The target is a heavy metal-binding domain-containing protein from Alphaproteobacteria, or possibly one domain of it. Its site combines exposed strands, neighbouring loops and a helical face bearing several acidic side chains.

Target sequence: MALIATGNINYPYEVLGVVHATVSRTPTAGGCGNSGGLPIQEAYEEVTQALYDAALASGGDGVIHVGYDYRMSSANLGCNNTQPVFEVYGWGTAIRTTG

Starting antibody Fv: VH: EVQLVESGGGLVQPGGSLRLSCAASGFFFGSSPMNWVRQAPGKGLEWVGEIDKKARGYTTHYAESVKGRFTISRDDSKNSLYLQMNSLKTEDTAVYYCARLVLRVRVFGLPHGYKLPWGQGTTVTVSS VL: DIVMTQTPLSLSVTPGQPASISCKSSQSLLDGIGYNLLNWVLQKPGQSPQRLIYEASNRDSGVPDRFSGSGSGTDFTLKISRVEAEDVGVYYCMQDLEPPTFGQGTKLEIK

Predicted starting complex, target first:
């Protein structure tokens, strides 16, 4: 059972620290490279799961006050092909519940 | 903590079949592409194949050396990865690892011990 | 398939001395955003492999800063500034631009 929340929780816990995660990808496959695209919904999923996995690796059992930001830019993929690039940035507070 | 545990290895004759299992814990298995990698005795690492996450339709890819003979599957409800090996050959003799090989999400902040997990391996011996 | 070629295949190093391992790929490992999708993996004696470096130069958590990766495109290098006894094992480069492929491995030993 994954404890992931965008706010606080009503259960006692010990704070372990802040975790951050980021990913940069194109929204669709394309260009001259071999890299596939990463839909933005999947980028949010990957960031969220990386935050949680980092909390577990630190001896925690959850991440709270999760938040996100993103930005878009352009990348020259070669062959005069310019594609949008997005970066999803996430953060959270790693916790260990104490019951 | 983060753990991958393979099982199902053993001795089998050429032409035989064997099914390997990998049990995962301590991370979001269902959102992780997973891989099989093998290592023949005294040799280097050889990628065997991959299976993608549900959101990507569980798409699989295989090394040419095993294509058509090996099938990767997963059961996310059981946090399990499988390798079905058919038409085994002596050159398939190896230690087989399940692993999460790729993560392109950068993680930082709190000092953490996060590492991409590899199992301890299970030995397959194909011998007549 | 992308072929990964490592040199040397074996190294014997006096403790405290530097070591350098080269990895060349048969095609560029730059993705469309500018990341070099090259990883370094270490298998210590009797242990499972573990990743040390991703995207050519980023150390994984817990990897000592005496390890550094460099390179771009097709040519990559792993350097150990001061080899310690715990660094023995086989080092592999691995690309993940396509389905993964590994180099042959470089065995590092202490003289």
């Amino acid at each position: 059972m994954a404890l992931i929340a965008t706010g606080n929780i009503n259960y006692p816990y010990e704070v372990l620290g802040v975790v951050h995660a980021t990913v940069s990808r194109t929204p669709t496959a394309g260009g001259c490279g071999n890299s596939g695209g990463l839909p933005i919904q999947e980028a949010y999923e990957e960031v969220t799961q990386a935050l949680y996995d980092a909390a577990l690796a630190s001896g925690g059992d959850g991440v709270i006050h999760v938040g996100y930001d993103y930005r878009m830019s352009s990348a020259n993929l070669g062959c005069n092909n310019t594609q949008p690039v997005f970066e999803v940035y996430g953060w959270g507070t790693a916790i260990r519940t104490t019951g | 903590e983060v753990q991958l545990v393979e099982s199902g290895g053993g001795l089998v004759q050429p032409g035989g079949s064997l099914r390997l299992s990998c049990a995962a814990s301590g991370f979001f298995f269902g959102s992780s592409p997973m891989n099989w990698v093998r290592q023949a005795p005294g040799k280097g690492l050889e990628w065997v194949g991959e299976i993608d996450k549900k959101a990507r339709g569980y798409t699989t890819h295989y090394a040419e050396s095993v294509k058509g003979r090996f099938t990767i599957s997963r059961d996310d409800s059981k946090n399990s990865l499988y390798l079905q090996m058919n038409s085994l050959k002596t050159e398939d003799t190896a230690v087989y690892y399940c692993a999460r090989l790729v993560l392109r999400v950068r993680v930082f902040g709190l000092p953490h011990g996060y590492k991409l997990p590899w199992g301890q391996g299970t030995t397959v011996t194909v011998s007549s | 398939d992308i072929v990964m070629t490592q040199t040397p295949l074996s190294l014997s190093v006096t403790p405290g001395q530097p070591a350098s391992i080269s990895c060349k790929s048969s095609q560029s490992l730059l993705d469309g955003i500018g990341y070099n999708l090259l990883n370094w993996v270490l298998q210590k004696p009797g242990q499972s492999p573990q990743r040390l470096i991703y995207e050519a130069s980023n150390r994984d958590s817990g990897v000592p800063d005496r390890f550094s990766g460099s390179g771009s495109g097709t040519d990559f290098t792993l350097k150990i500034s001061r080899v310690e006894a715990e660094d023995v094992g086989v080092y592999y480069c691995m690309q993940d631009l396509e389905p993964p492929t590994f180099g042959q491995g470089t065995k590092l030993e202490i003289k």

Binder residues are marked VH or VL and numbered sequentially along each chain; unmarked residues belong to the target. Each design is compared with the parent sequence, the best one so far. Every structure and outcome here is a computed prediction rather than a laboratory measurement.

Q: Could VH R56H + VH P111Y + VH G113N + VL E98A give the binder a tighter hold on the target?

A: No, a far looser hold is predicted. In the parent sequence, VH R56 in CDR-H2 forms a salt bridge with E42 and a hydrogen bond to the G37 backbone. Histidine is shorter and mostly neutral, so it may lose both, but the design cannot be placed reliably and any of the substitutions could be responsible.

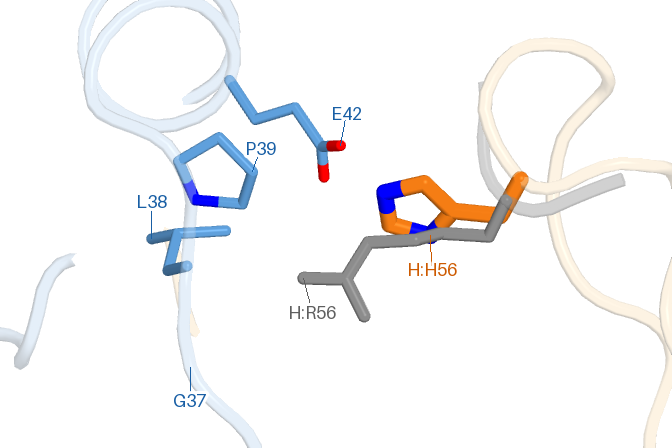
VH R56H is overlaid on the parent pose near target G37 and E42, with the old side chain gray, the new one orange and target residues blue. The close-ups each come from a single predicted structure, whose polar contacts are dashed; only those that persist from model to model count as bonds in the text.

Q: Is VH H112N + VL Y35K harmful or helpful to the complex?

A: Helpful, by prediction, and both substitutions enter the parent sequence. VH N112 only grazes S58, and VL K35 gives up the tyrosine's packing on S24. Nearby in CDR-H3, VH L110 trades a backbone hydrogen bond with V18 for packing against A54 and A94. The leucine may be better seated, but the substituted residues' own contacts do not explain the gain.

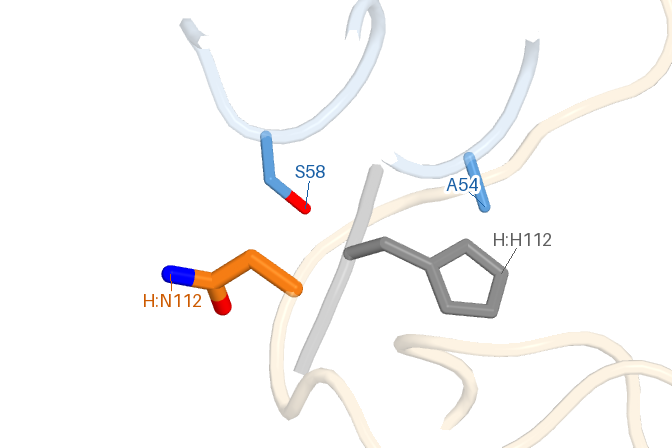
VH H112N is shown beside target A54 and S58.

Q: Would you expect VH F27T + VH R56N + VH V107E + VH Y114N to help this binder engage the target?

A: No, it is expected to hinder engagement severely, and no dependable pose emerges. The design removes the VH R56 charge that pairs with E42 and the VH Y114 ring that rests on D53. It also puts an acid at VH 107, near the nonpolar V19, A21 and A50. Any of these could be costly.

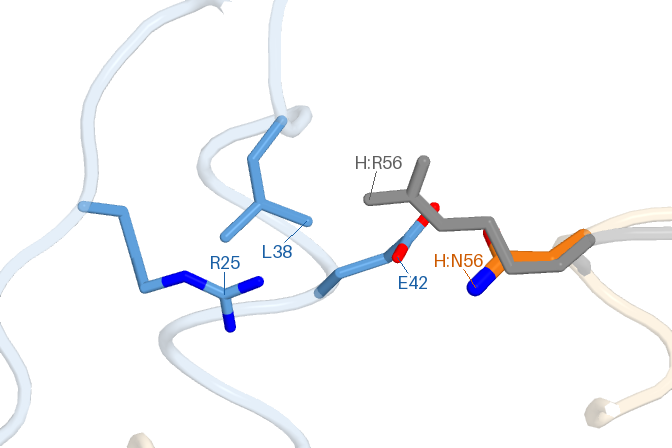
VH R56N is overlaid on the parent pose near target R25, L38 and E42.

Q: Does VH F27S + VH A55H + VL I33L make the association less stable?

A: Yes, the modelled association is less stable. VH S27 gains contacts with Q49 and Y52, and VH H55 reaches E42. However, VH F28 loses its backbone hydrogen bond to D53, and VL L33 keeps S24 while dropping the isoleucine's contacts with T26 and V85. The losses appear to outweigh the gains.

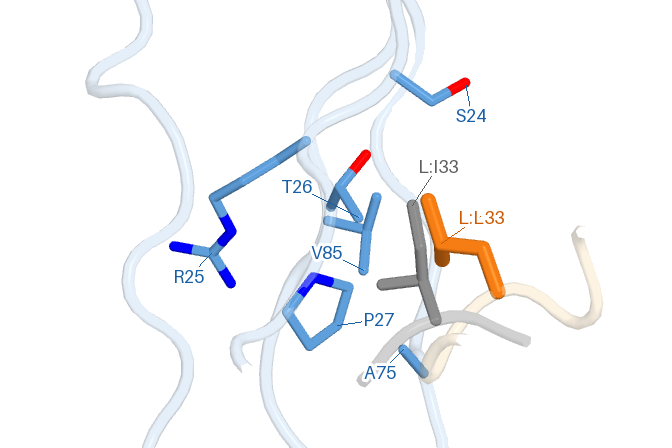
VL I33L is shown with target S24, T26 and V85.

Q: Does VH F28Y + VL L97Y reduce the binder's affinity?

A: No, predicted affinity is about steady, and the parent sequence stays. VH F28 in CDR-H1 nestles against A2, I4, Q49 and Y52, with backbone hydrogen bonds to Q49 and D53; tyrosine keeps only the Q49 packing. Meanwhile, VL Y97 gains packing and a backbone hydrogen bond with N34, where leucine had no steady contact. A loss and a gain may be cancelling.

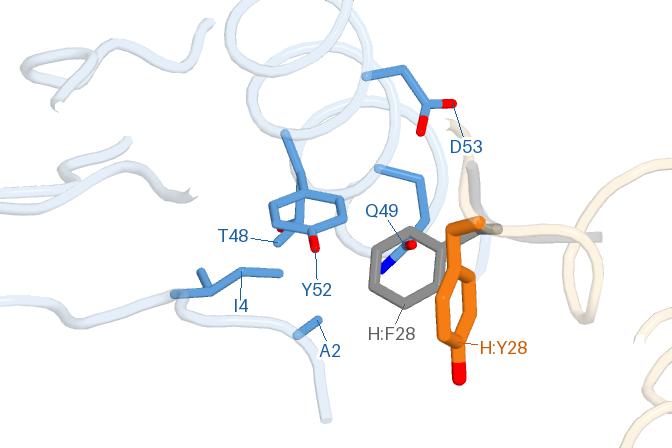
VH F28Y is shown among target A2, I4, Q49 and Y52.

Q: Quick question: does VH R56K + VH R100Y + VH L110F + VL I33H make it bind better?

A: No, predicted binding is far worse, with no trustworthy placement. Tyrosine cannot reproduce the VH R100 salt bridge with D53, and phenylalanine may crowd the niche that VH L110 occupies among G17, V19, A54 and A94. The residues facing E42 and V85 change too, so the cause is unresolved.

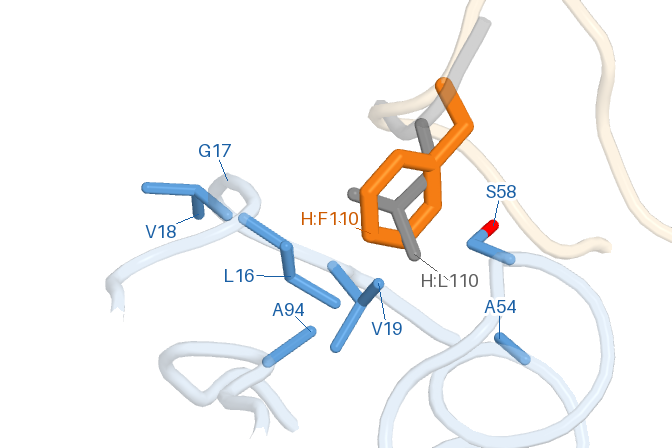
VH L110F is shown among target G17, V19, A54 and A94.

Q: Could VH S31N + VH V105F tighten the binder's hold?

A: No, the computed hold is much looser and the pose uncertain. VH S31 only brushes Q49, whereas VH V105 fits between V23 on the strand and E46 and A50 on the helix. An aromatic ring may be too large for that gap, though it is not tested alone.

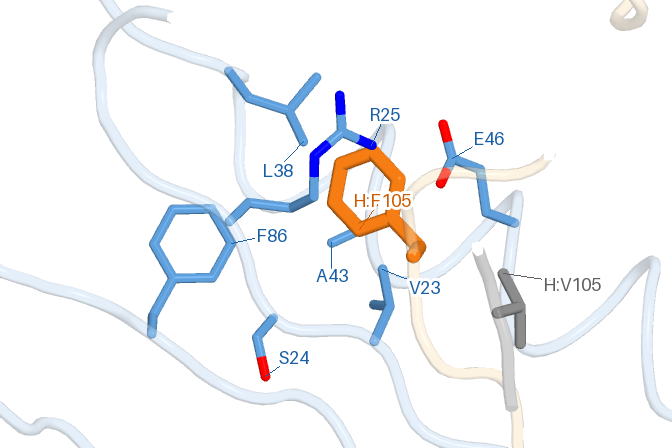
VH V105F is overlaid on the parent pose near target V23 and E46.

Q: Is VH F28I + VH R56Y + VH F108R + VH L110H harmful or helpful?

A: Very harmful in the prediction, which settles on no clear arrangement. The design removes the aromatic rings lying against Y52 and H20 and a charge paired with E42, and it puts a polar ring in the leucine's niche beside V19. The damage may well be spread across the interface.

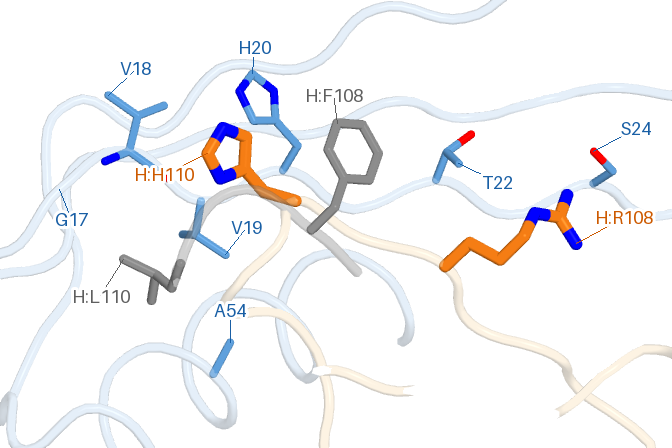
VH L110H and VH F108R are overlaid on the parent pose near target V19, H20 and A54.

Q: Would you expect VH R104L + VH N112I to help engagement?

A: No, it is predicted to hinder engagement greatly, leaving no reliable pose. In the parent sequence, VH R104 merely skims T22 and V23, and VH N112 skims S58. Such light contacts do not explain the result; the hydrophobic replacements might alter the shape of CDR-H3.

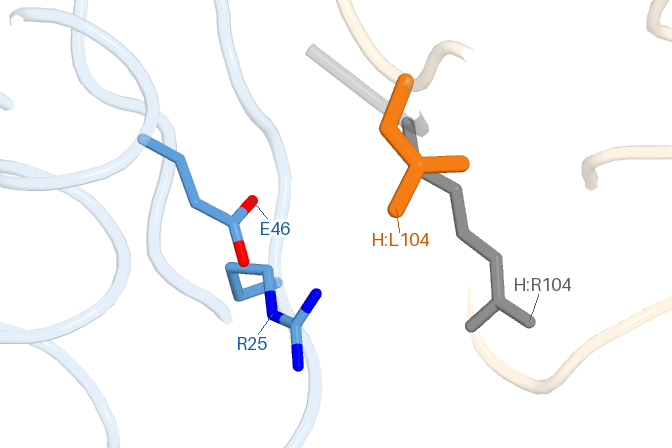
VH R104L is shown near target R25 and E46.

Q: Does VH R106L + VH Y114F destabilize the association?

A: Yes, computed stability falls. VH L106 keeps the backbone hydrogen bond with T22 and adds packing there, while VH F114 adds A57 to the existing D53 contact. The contacts do not account for the decline, and they show that extra packing is no guarantee of improvement.

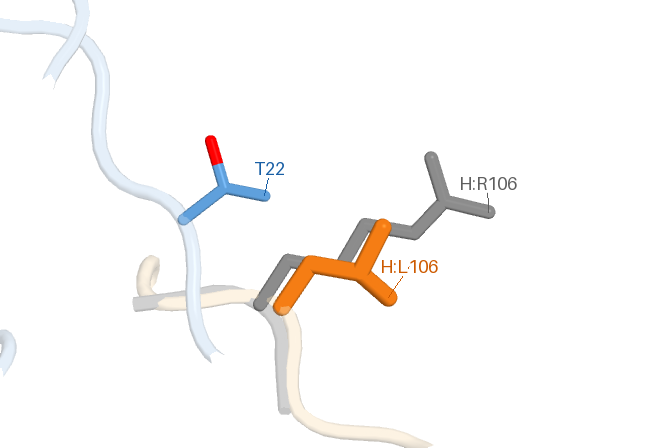
VH R106L is shown beside target T22.

Q: Does VH G30S + VH A55K + VL L97Y reduce affinity?

A: No, predicted affinity increases, and all three substitutions are carried forward. None of the old residues held a steady contact. Now VH K55 lies along E42 and forms a salt bridge with E45, and VL Y97 leans on G33, while VH S30 stays uninvolved. Lysine plausibly suits this acidic patch, although VH K53 loses its bridge to E42. VL I33 also lets go of T26.

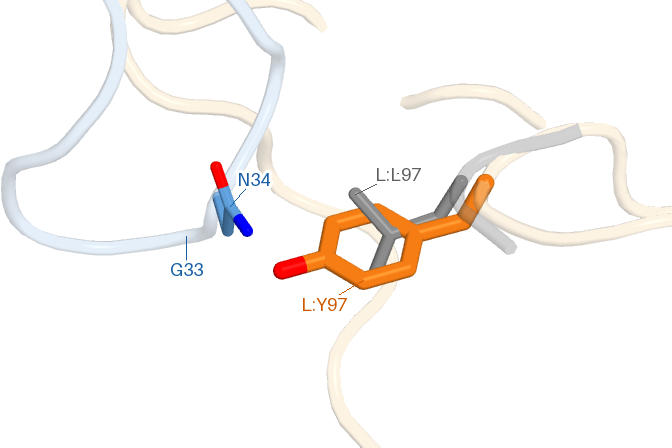
VL L97Y is shown beside target G33 and N34.

Q: Briefly, does VH R100K + VH R106K improve binding?

A: No, modelled binding stays about the same, so the parent sequence is kept. VH K100 remains at the fringe of D53, and VH K106 preserves both the packing and the backbone hydrogen bond with T22. Lysine keeps the positive charge and seems an adequate stand-in.

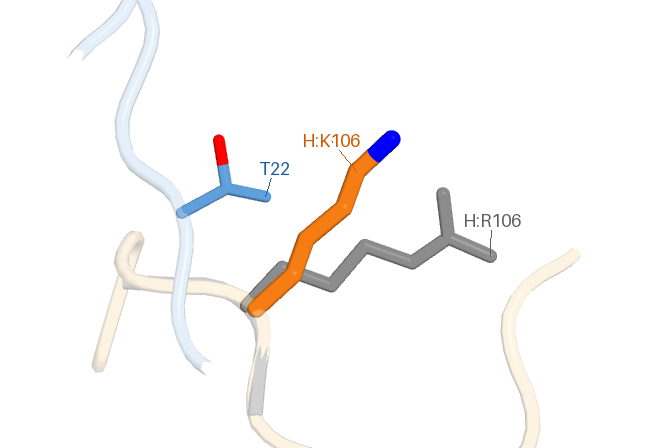
VH R106K is shown beside target T22.

Q: Could VH R100G + VH F108L + VL G34N give a tighter hold?

A: No, a much looser hold is expected, and the binder's position is unresolved. Leucine removes the VH F108 ring that lies against H20. The other positions are peripheral, near D53 and L77, but adding or removing glycine can change a loop's shape, so they may also contribute.

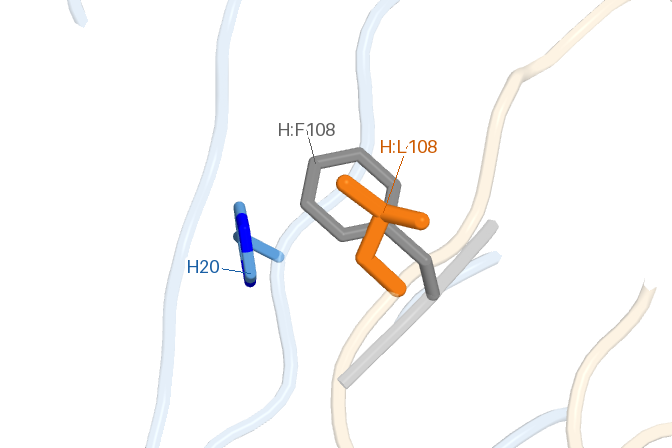
VH F108L is shown beside target H20.

Q: Is VH R56W + VH R104M + VL G32L harmful or helpful to the complex?

A: Strongly harmful, as modelled. VH M104 still packs against R25 without the arginine's like-charge repulsion, and VL L32 settles onto L77. Yet VH W56 offers E42 only a hydrogen bond in place of a salt bridge, and VH S31 loses its hydrogen bond to Q49. Those polar interactions may matter more than the apparent gains.

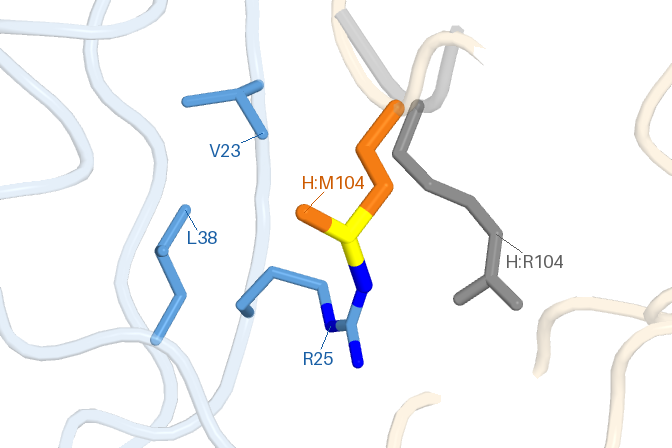
VH R104M is shown near target V23, R25 and L38.

Q: Would you expect VH F27N + VH F28M + VH V107Y + VL Y97H to help the binder engage?

A: No, predicted engagement is far poorer, without a convincing pose. Methionine may not reproduce the packing of VH F28 against A2, I4 and Y52, and tyrosine may be too bulky where VH V107 lies near A21 and A50. The VL Y97 contact with G33 is also at risk.

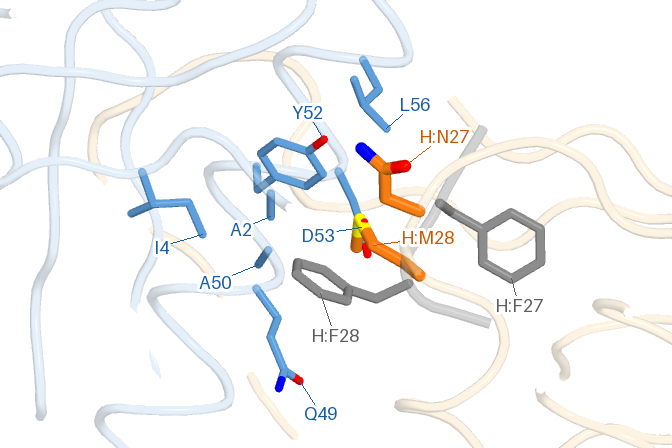
VH F28M and VH F27N are overlaid on the parent pose near target I4, Q49, Y52 and D53.

Q: Does VH L110G + VH N112H make the association less stable?

A: Yes, it is predicted to be less stable. VH G110 makes a backbone hydrogen bond with V18 but lacks the side chain that packed against G17, V19 and A54. VH H112 remains marginal. New contacts from VH P111 to S58 and VL Y97 to N34 apparently fail to compensate.

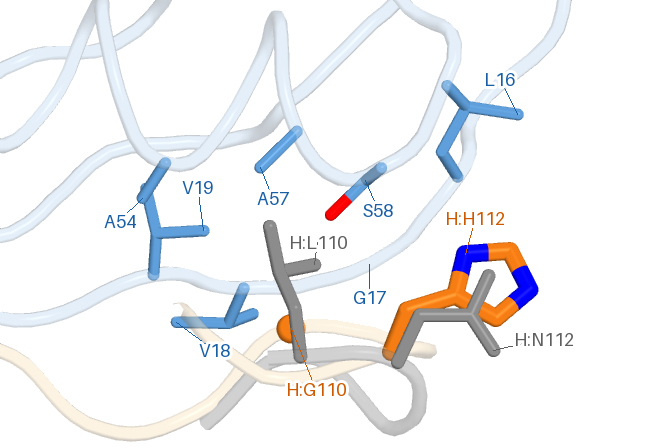
VH L110G and VH N112H are shown with target V18, V19, A54 and S58.

Q: Does VH S31P + VH R106K + VH F108W + VL N36S reduce affinity?

A: No, computed affinity rises, and this design becomes the parent sequence. VH W108 retains the H20 contacts and spreads its larger ring over A21 and T22, while VH K106 keeps only its backbone bond to T22. VH P31 packs against Q49 in place of serine's hydrogen bond, and VH F28 and VH S32 gain hydrogen bonds to that residue. VH K53 switches from E46 to E42, VL I33 leaves S24, and VL S36 makes no steady contact. Broader strand coverage and the rearrangement around Q49 could both contribute.

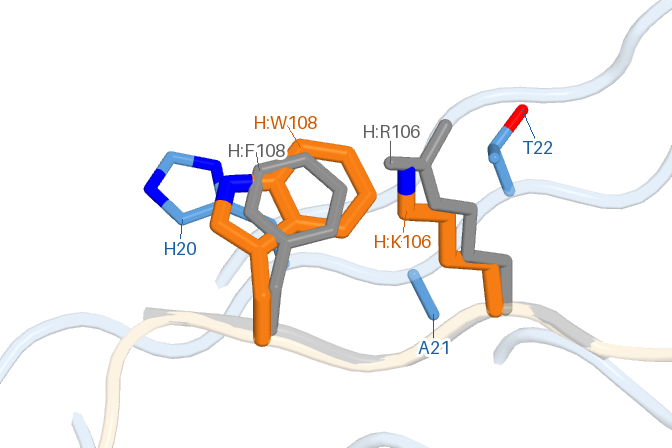
VH F108W and VH R106K are shown along target H20, A21 and T22.

Q: Quick question: does VH G26L + VH R100Y make it bind better?

A: No, predicted binding is far worse. VH L26 gains packing on L56, and contacts with T22 and S24 return. However, VH Y100 has no steady partner, and VH F28 loses A2, I4 and its backbone bond to Q49. Either substitution may unsettle CDR-H1.

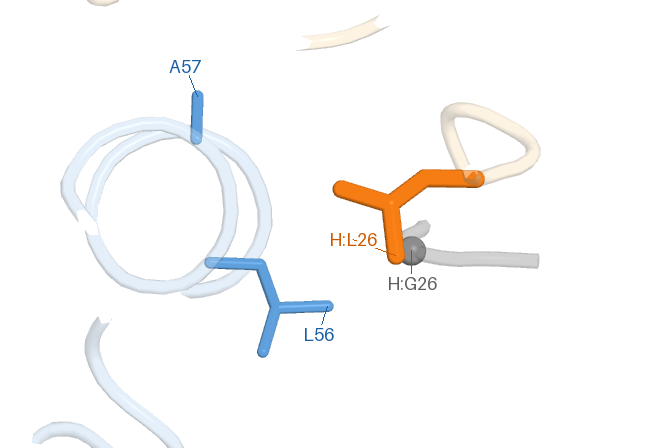
VH G26L is shown near target L56 and A57.

The best design overall carries VH G30S + VH S31P + VH A55K + VH R106K + VH F108W + VH H112N + VL Y35K + VL N36S + VL L97Y. Its interface is modelled with confidence, and it is predicted to bind far better than the starting Fv.

Final sequence: VH: EVQLVESGGGLVQPGGSLRLSCAASGFFFSPSPMNWVRQAPGKGLEWVGEIDKKKRGYTTHYAESVKGRFTISRDDSKNSLYLQMNSLKTEDTAVYYCARLVLRVKVWGLPNGYKLPWGQGTTVTVSS VL: DIVMTQTPLSLSVTPGQPASISCKSSQSLLDGIGKSLLNWVLQKPGQSPQRLIYEASNRDSGVPDRFSGSGSGTDFTLKISRVEAEDVGVYYCMQDYEPPTFGQGTKLEIK

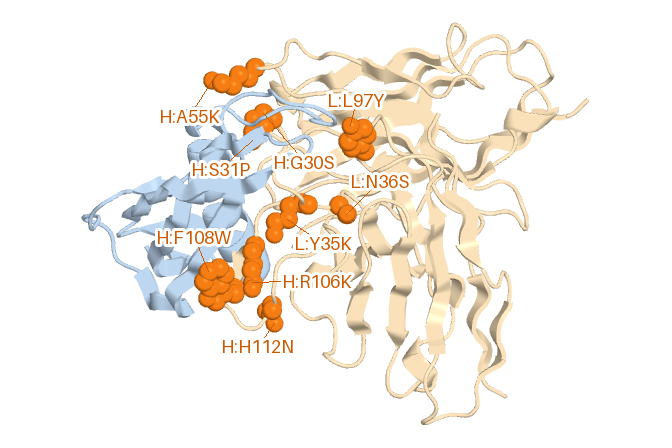
The final complex is shown with the target pale blue, the binder pale orange and side chains that differ from the start as orange spheres.

Because substitutions always come in groups, the lessons for single positions are inferences. The predictions favor a CDR-H3 that pairs its backbone with H20 and T22, with a large aromatic at VH 108, lysine or arginine at VH 106, compact valines at VH 105 and VH 107, and leucine at VH 110. Along the helix, they favor phenylalanine at VH 28, hydrogen bonds to Q49, and positive charges at VH 53, VH 55 and VH 56 facing E42 and E45. VL I33 near T26 and V85, and VL Y97 beside G33, support the interface.

The predictions disfavor designs that replace VH R56, enlarge those valines, swap out VH L110, or put tyrosine or glycine at VH 100. They also warn against gaining peripheral contacts at the cost of the VH F28 interactions or the charge pairing with the acidic helix.